The target is an ATP-dependent RNA helicase Ski2/MTR4 C-terminal domain-containing protein from Actinomycetota.

Target sequence: MARTFHESDLLVAECLDRGLLDDLDPAAMAGLASVFVYEHRSSEPPPAPWFPSAEVRKKWRRIESVSRELLQTEQSASLNQHRPPDPTYIAIAHAWAAGEGFAEVVEAEELSGGDFVRTMKQLIDLLRQITTMAPSAQTRSSAEAAAKLLMRGVVAASSSVPGVAP

Starting minibinder sequence: MSIEIEREGRNIRFRIFMEGKLYIVTIPANRRTLRIAERILRELREGSLVAERDPDGNIVLYDRKTGRVYVFDRRYIRVQ

Predicted structure:
């Protein structure tokens, strides 16, 4: 595989190689992939994170464990450390991919609409990369479907709206 | 298992009785946590909610009807 340096590239590649994103429906794929793109501004864990299912939470815990393992390896090898994955958007991205309304998703989770749109665009970009990287055809198909489900409403329209840059 | 939920100033207090112990969970009150508390209260009234401790010491609430999972971080938990 050609080497591409990116803040989370090693973690994403490792998770794909271990099959951690396999056998997910598109909404669950959107939810779990969000852990690689979302950047929170606090070092404190969320006080009450929630998950759409026990299966999604189990997969998140495995990704978290792989990240801890990889961070130790990166430190030992004097490599730049990847950004730790963050579960904050799991439920949010899952709900948006499942077709829930903008007001229900953004208002219920106390989000900035601009931050939401930016995060969804970053997530779509990652999902499109997964469609070319993943070893499993089912995983590539799920990622493609997830990206299509997310590209709707304000997320689809925002790239041409002045003031929602870049 | 029983859960009582109340607003306590700028916090939400959960009194969770499980496994013969009373756990007090205190989290900041904001729009997000209040909506989570409303969901938990609804699911508690429907009788579908199950509580357990995970290996890291968190309290995990699982709703059998919706499949939703809520996790209280151990640092917000006190045993009374």
């Amino acid at each position: 595989m050609a080497r591409t340096f990116h803040e989370s590239d090693l973690l994403v590649a490792e998770c794909l190689d271990r099959g951690l994103l396999d056998d997910l429906d598109p909404a669950a794929m959107a939810g779990l992939a969000s852990v690689f793109v979302y950047e929170h501004r606090s070092s404190e864990p969320p006080p009450a994170p929630w998950f759409p299912s026990a299966e999604v939470r189990k997969k998140w815990r495995r990704i978290e464990s792989v990240s801890r393992e990889l961070l130790q390896t990166e430190q030992s090898a004097s490599l730049n450390q990847h950004r730790p994955p963050d579960p904050t958007y799991i439920a949010i991205a899952h709900a948006w991919a499942a077709g829930e309304g903008f007001a229900e998703v953004v208002e219920a989770e106390e989000l900035s609409g601009g931050d939401f749109v930016r995060t969804m665009k970053q997530l779509i970009d990652l999902l499109r990369q997964i469609t070319t990287m993943a070893p499993s055809a089912q995983t590539r198909s799920s990622a493609e479907a997830a990206a299509k489900l997310l590209m709707r409403g304000v997320v689809a329209a925002s790239s041409s709206v002045p003031g929602v840059a870049p | 298992m029983s859960i009582e939920i109340e607003r306590e100033g700028r916090n939400i207090r959960f009194r969770i009785f499980m496994e013969g112990k009373l756990y007090i969970v205190t989290i900041p009150a904001n729009r997000r946590t209040l909506r989570i508390a409303e969901r938990i209260l609804r699911e508690l009234r429907e009788g579908s909610l199950v509580a357990e401790r995970d290996p890291d010491g968190n309290i995990v609430l699982y709703d059998r009807k919706t499949g939703r999972v809520y996790v209280f971080d151990r640092r917000y938990i006190r045993v009374q």

Nothing here rests on a binding measurement: every structure and every outcome is a computed prediction.

The first variant puts I36D into the binder's first helix, and it is a far poorer predicted binder than the starting design. The original isoleucine rests against the target's W50, a natural pairing of a greasy side chain with a broad aromatic ring. With aspartate there, the binder has no reliable placement on the target. A likely reason is that a carboxylate pays heavily for leaving water, and the tryptophan offers it little in return. The starting design remains the running best.

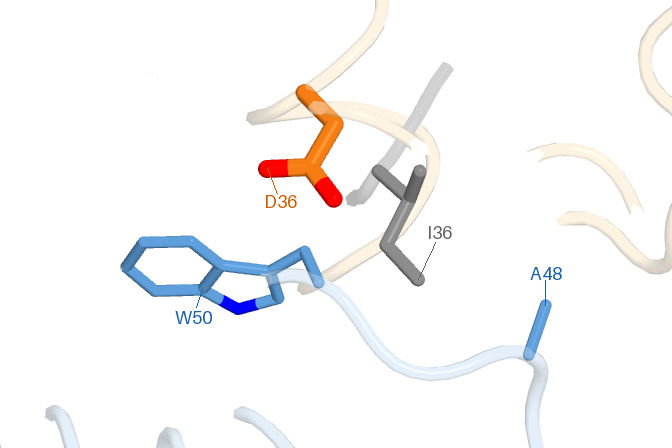
I36D beside target residues A48 and W50, with the old side chain in gray, the new one in orange and the target's residues in blue. These views use one predicted model apiece and draw its polar contacts as dashes; the discussion ignores those that don't recur across predictions.

D54R, on the binder's fourth strand, is predicted to impair binding severely. D54 forms a salt bridge with the target's R57, and after the mutation the complex can no longer be modelled with confidence. Reversing the charge would set one arginine against another, so an attraction probably turns into a repulsion. The aspartate stays.

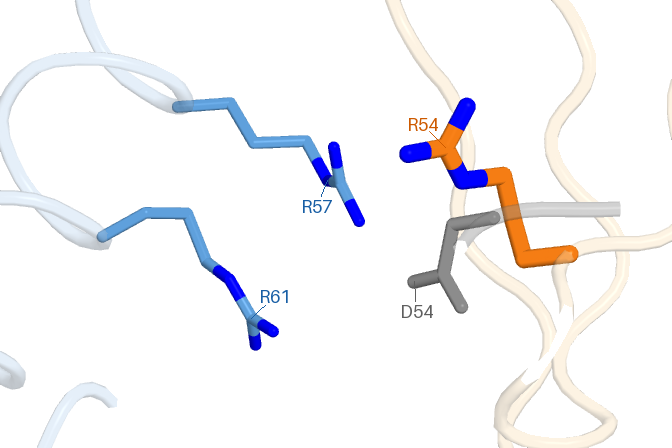
D54R with the target's R57 and R61.

The loop mutation R75V is predicted to be highly damaging. In the running best, the binder's R75 lies against the target's P45, a reminder that arginine has a long hydrocarbon stem as well as a charge. Valine may be too short to reach the proline, or its branched shape may suit the loop badly. The variant yields no trustworthy docked structure, so these explanations cannot be told apart.

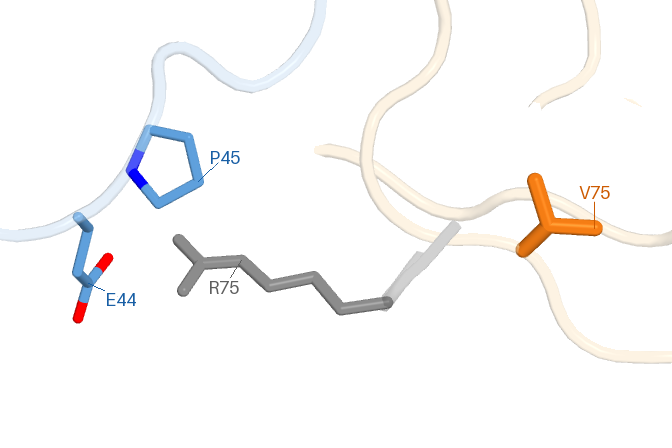
R75V, superimposed on the earlier design's pose, near the target's E44 and P45.

V69F/Y70V changes two neighbours on the binder's sixth strand, and the result is far inferior by the score. V69 makes a backbone-to-backbone hydrogen bond with the target's F51 and touches its A54, while the binder's Y70 leans on the target's W50. The variant finds no convincing way to dock. Phenylalanine could crowd a spot where the two backbones must come close, and valine would give up an aromatic contact with the tryptophan. Because the mutations arrive together, neither can take the blame alone.

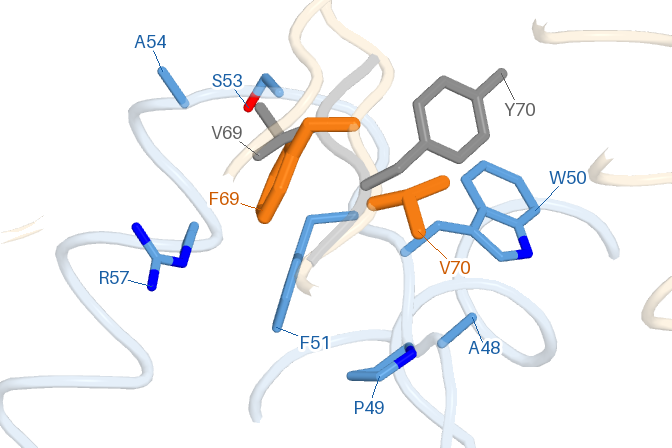
V69F/Y70V, overlaid on the earlier design's pose, with target residues including W50, F51, A54 and R57.

Further along the same strand, V71Y gives a much poorer predicted binder. V71 hydrogen-bonds through its backbone to the backbone of the target's P49, and it nestles against the target's F51 and R57. With tyrosine, the binder's position becomes uncertain. Valine is compact and favors strand geometry, and a large ring here plausibly pushes the paired backbones apart.

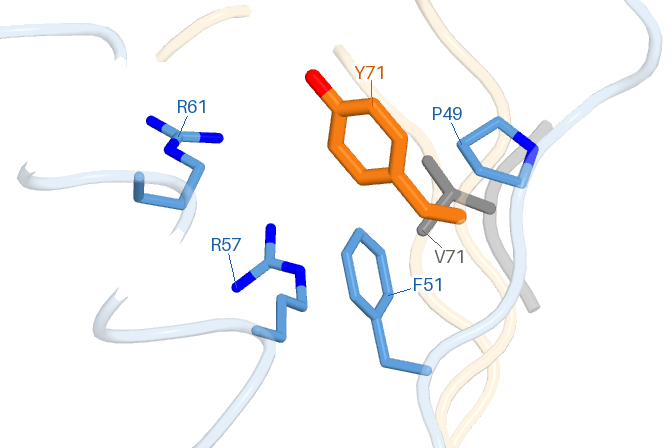
V71Y among the target's P49, F51, R57 and R61.

Y76M, in the loop after that strand, is predicted to be very harmful. The binder's tyrosine sits against the target's P47, and the methionine variant has no dependable bound arrangement. Aromatic rings pair well with proline, whose ring hydrogens interact favorably with their flat faces. Methionine is hydrophobic but flexible and has no such face, which may be why it makes a poor substitute.

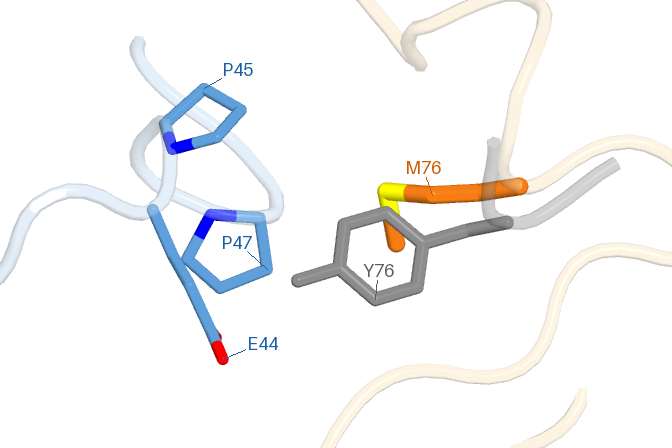
Y76M, placed on the earlier design's pose, alongside the target's E44, P45 and P47.

Back in the binder's first helix, R35H is predicted to be tolerated, leaving the design about level with the running best. Arginine touches the target's A108, and histidine does the same. That modest contact apparently does not require arginine's length or its steady positive charge. With no clear gain, the mutation is left behind and the starting design is still the running best.

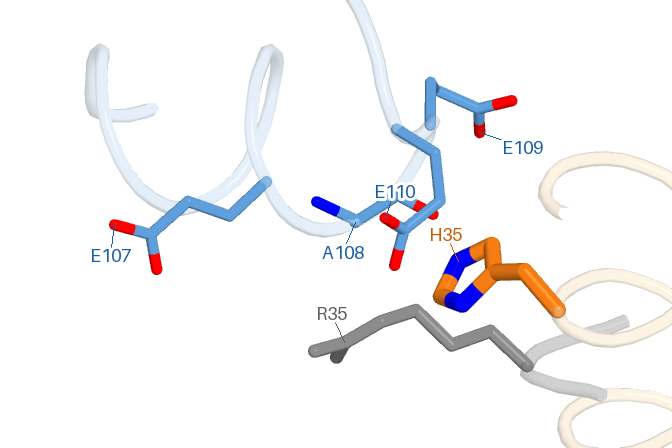
R35H facing the target's E107, A108, E109 and E110.

Y62H, on the binder's fifth strand, is predicted to improve binding. The tyrosine only grazes the target's A54, and the histidine makes no consistent contact with the target at all. The contacts therefore do not explain the gain, although a smaller ring at the rim might let nearby residues settle differently. Y62H is carried forward, and this variant becomes the running best.

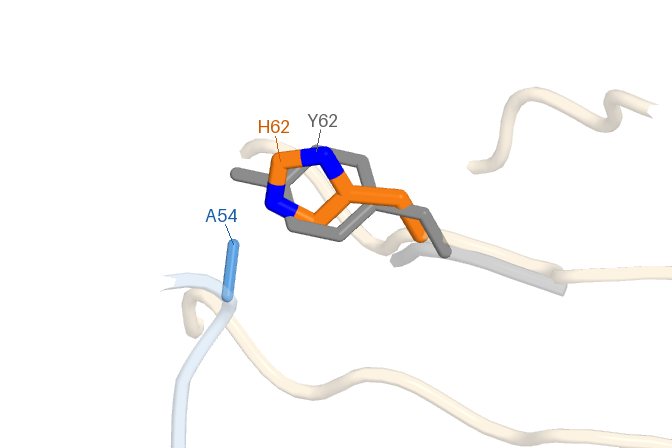
Y62H and the target's A54.

Adding the helix pair R35N/R39M produces a better predicted binder. In the model of the running best, the binder's R35 touches the target's A108 and also reaches its E104, making a salt bridge and a hydrogen bond to the backbone. N35 gives up E104 and merely brushes A108. At binder position 39, both arginine and methionine lie against the target's W50. Elsewhere, the binder's R31 gains a hydrogen bond to the backbone of the target's E107, while the binder's D54 loses a salt bridge to the target's R61.

The design thus comes out ahead despite shedding polar contacts. One reading is that methionine is a better, uncharged cover for the tryptophan, but this variant alone cannot divide the credit. Both mutations join Y62H in the running best.

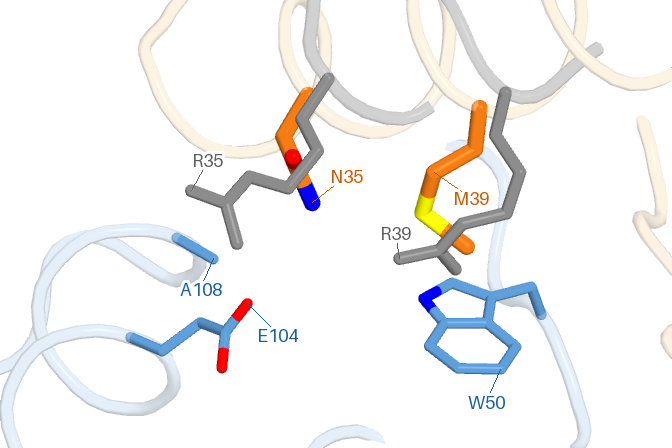
R35N/R39M with the target's W50, E104 and A108.

N30R, in the loop leading into the binder's first helix, is inferior by the score. Asparagine rests on the target's E110, whereas arginine forms a salt bridge with the target's E44 instead. The neighbouring binder residue R31 also loses its hydrogen bond to the backbone of the target's E107. Salt bridges exposed to water are often worth little, and this one may not repay the contacts it displaces. N30 is retained.

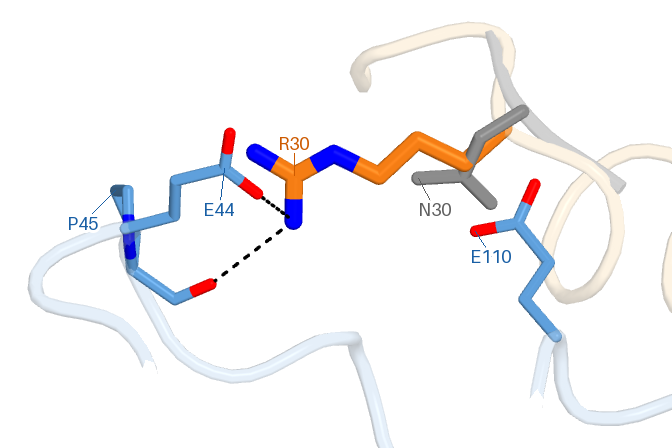
N30R shown with target residues E44, P45 and E110.

On the binder's third strand, I27L is predicted to be advantageous. I27 touches the target's P47 in the starting design, but has no consistent target contact in the running best. Leucine restores the contact with P47. The binder's V69 also picks up the target's S53, while the binder's R32 stops packing against the target's E109. Leucine and isoleucine are the same size and differ in where they branch, so the benefit probably comes from a better fit of shape. The running best now includes I27L.

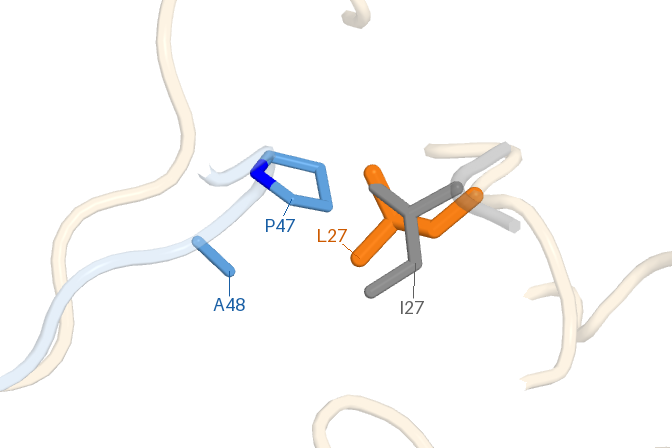
I27L next to the target's P47 and A48.

I36R is predicted to impair binding. In the running best, this helix isoleucine fits against the target's A48 and W50. Arginine keeps the W50 contact, hydrogen-bonds to the backbone of A48 and forms a salt bridge with the target's E109. Other binder residues gain contacts too: R31 with the target's A108, and R32 and N35 with its E109. The binder's V69, however, loses touch with the target's S53.

A longer list of interactions does not guarantee a better design. Both charged replacements at position 36 lose to isoleucine, which suggests that the site prefers a compact nonpolar side chain. Arginine may suffer less than aspartate because its stem can still pack while its charge reaches a partner. I36 stays.

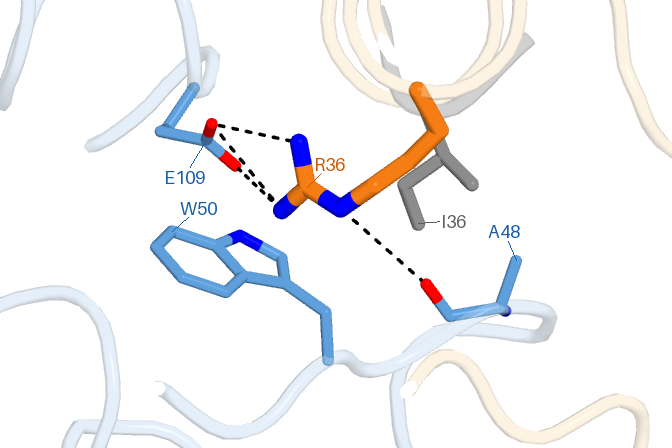
I36R with the target's A48, W50 and E109.

M39R returns a helix position to its starting residue, and it is predicted to be strongly damaging. Either side chain contacts the target's W50, and the contact that disappears is elsewhere, between the binder's V69 and the target's S53. This variant separates position 39 from the earlier double mutation and shows that methionine matters in the running best, though it says nothing about N35 alone. Arginine can stack well on tryptophan, but here a neutral, pliable side chain seems to fit better, perhaps because it avoids partly burying a charge.

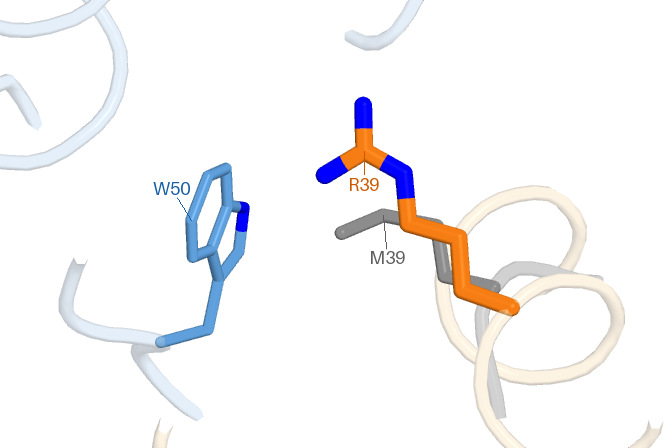
M39R against the target's W50.

E46A, further along the binder's helix, is predicted to be harmless, with essentially no change from the running best. Neither glutamate nor alanine keeps up any contact with the target, and both are comfortable in a helix, which would account for the indifference. The mutation is not adopted.

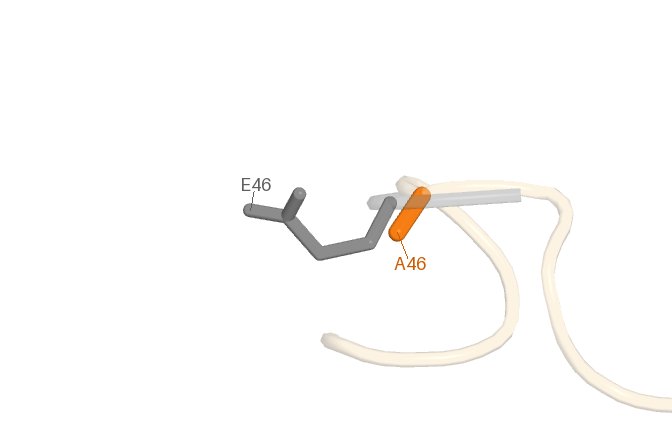
E46A, with no target residue near enough to be drawn.

The E38R variant, also altered in that helix, is a poorer predicted binder. Neither the old nor the new side chain engages the target consistently, so direct contacts offer no explanation. The charge reversal might disturb the binder's own electrostatics, since this helix already carries several arginines, but that is conjecture. The running best keeps E38.

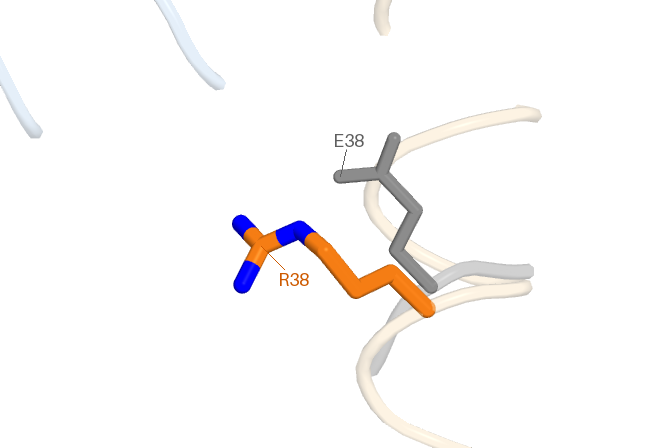
E38R on the binder, with no target residue within drawing range.

R31Y, at the start of the binder's helix, comes out far inferior by the score. Both residues make a hydrogen bond from their backbone to the target's E110 and lie against it, so the contacts alone do not account for the drop. Charge is a plausible cause. The target's E107, E109 and E110 form an acidic patch that can attract an arginine even without a defined salt bridge, and tyrosine forfeits that attraction.

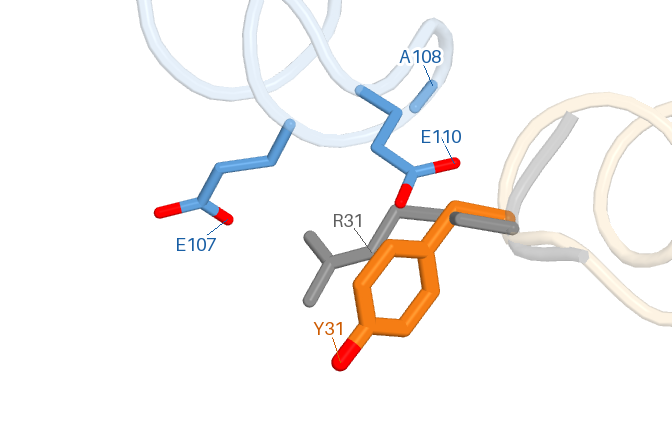
R31Y near the target's E107, A108 and E110.

On the binder's sixth strand, R68M is predicted to impair binding greatly. Methionine preserves the arginine's contact with the target's W50, but the binder's L27 comes away from the target's P47, hinting at a shift in how the binder sits. Arginine's flat, charged tip may suit this side of the tryptophan, or its charge may favor the target's nearby E100, though neither idea is established. The contrast with binder position 39 is useful: two positions touching the same target residue can have opposite preferences between arginine and methionine.

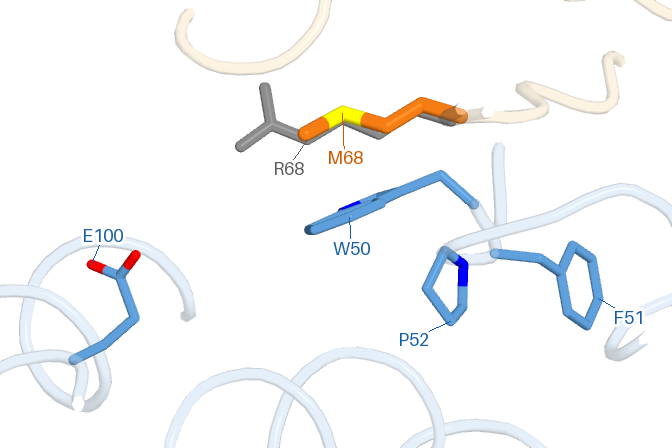
R68M with the target's W50, F51, P52 and E100.

V60N, on the binder's fifth strand, is predicted to be harmful. Valine and asparagine each make only glancing contact with the target's R57, but the variant loses the contact between the binder's V69 and the target's S53. Asparagine is more polar and a weaker strand former than valine, so it may give less support to the sheet that presents V69. The running best is unchanged.

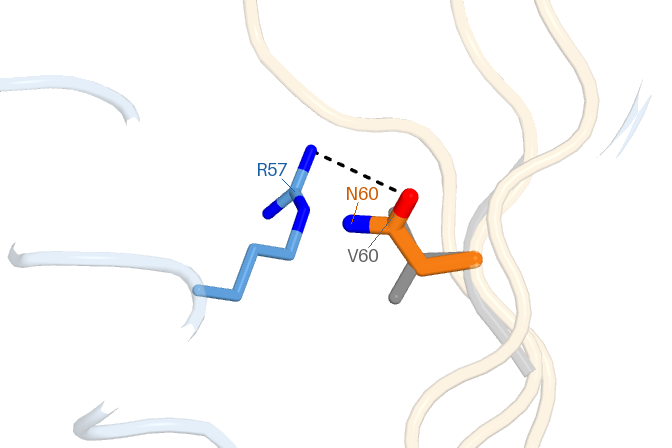
V60N beside the target's R57.

The best design overall carries I27L/R35N/R39M/Y62H. It is a far better predicted binder than the starting design, and its interface is modelled with confidence.

Final sequence: MSIEIEREGRNIRFRIFMEGKLYIVTLPANRRTLNIAEMILRELREGSLVAERDPDGNIVLHDRKTGRVYVFDRRYIRVQ

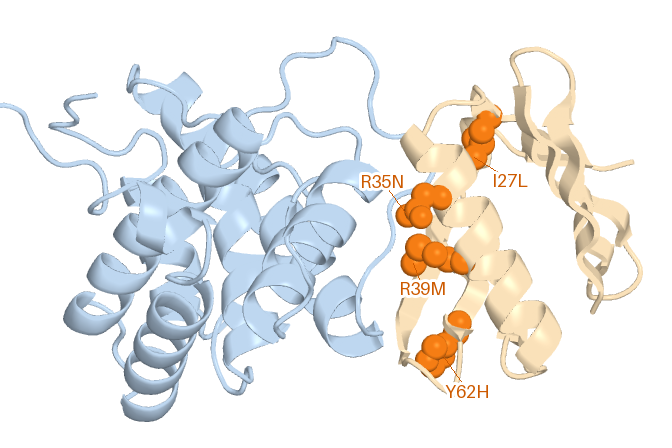
The whole final complex, with the target in pale blue, the binder in pale orange and the side chains that differ from the start as orange spheres.

The predictions favor a binder that lays a strand along the target's proline-rich loop, with binder residues V69 and V71 pairing backbone to backbone with the target's F51 and P49. Compact, strand-friendly side chains look safest at those two positions, although the evidence at 69 comes only from a double mutation. Around the target's W50, the favored binder residues are a nonpolar I36 and M39 on the helix, together with R68 and Y70 on the strand. The target's P47 is met by the binder's L27, P28 and Y76, with leucine preferred to isoleucine at 27 and the aromatic ring preferred to methionine at 76.

Around that core, the predictions favor complementary charges: the binder's D54 and D56 opposite the target's R57 and R61, and the binder's R31 and R32 toward the target's E109 and E110. Binder positions 35 and 46 appear more forgiving. The changes to avoid are charge at 36 or 39, a reversed charge at 54, a bulky ring at 71, arginine at 30, and the tested replacements of the arginines at 31, 68 and 75. Residues with little or no target contact count as well, and the predictions favor keeping the binder's E38, V60 and H62.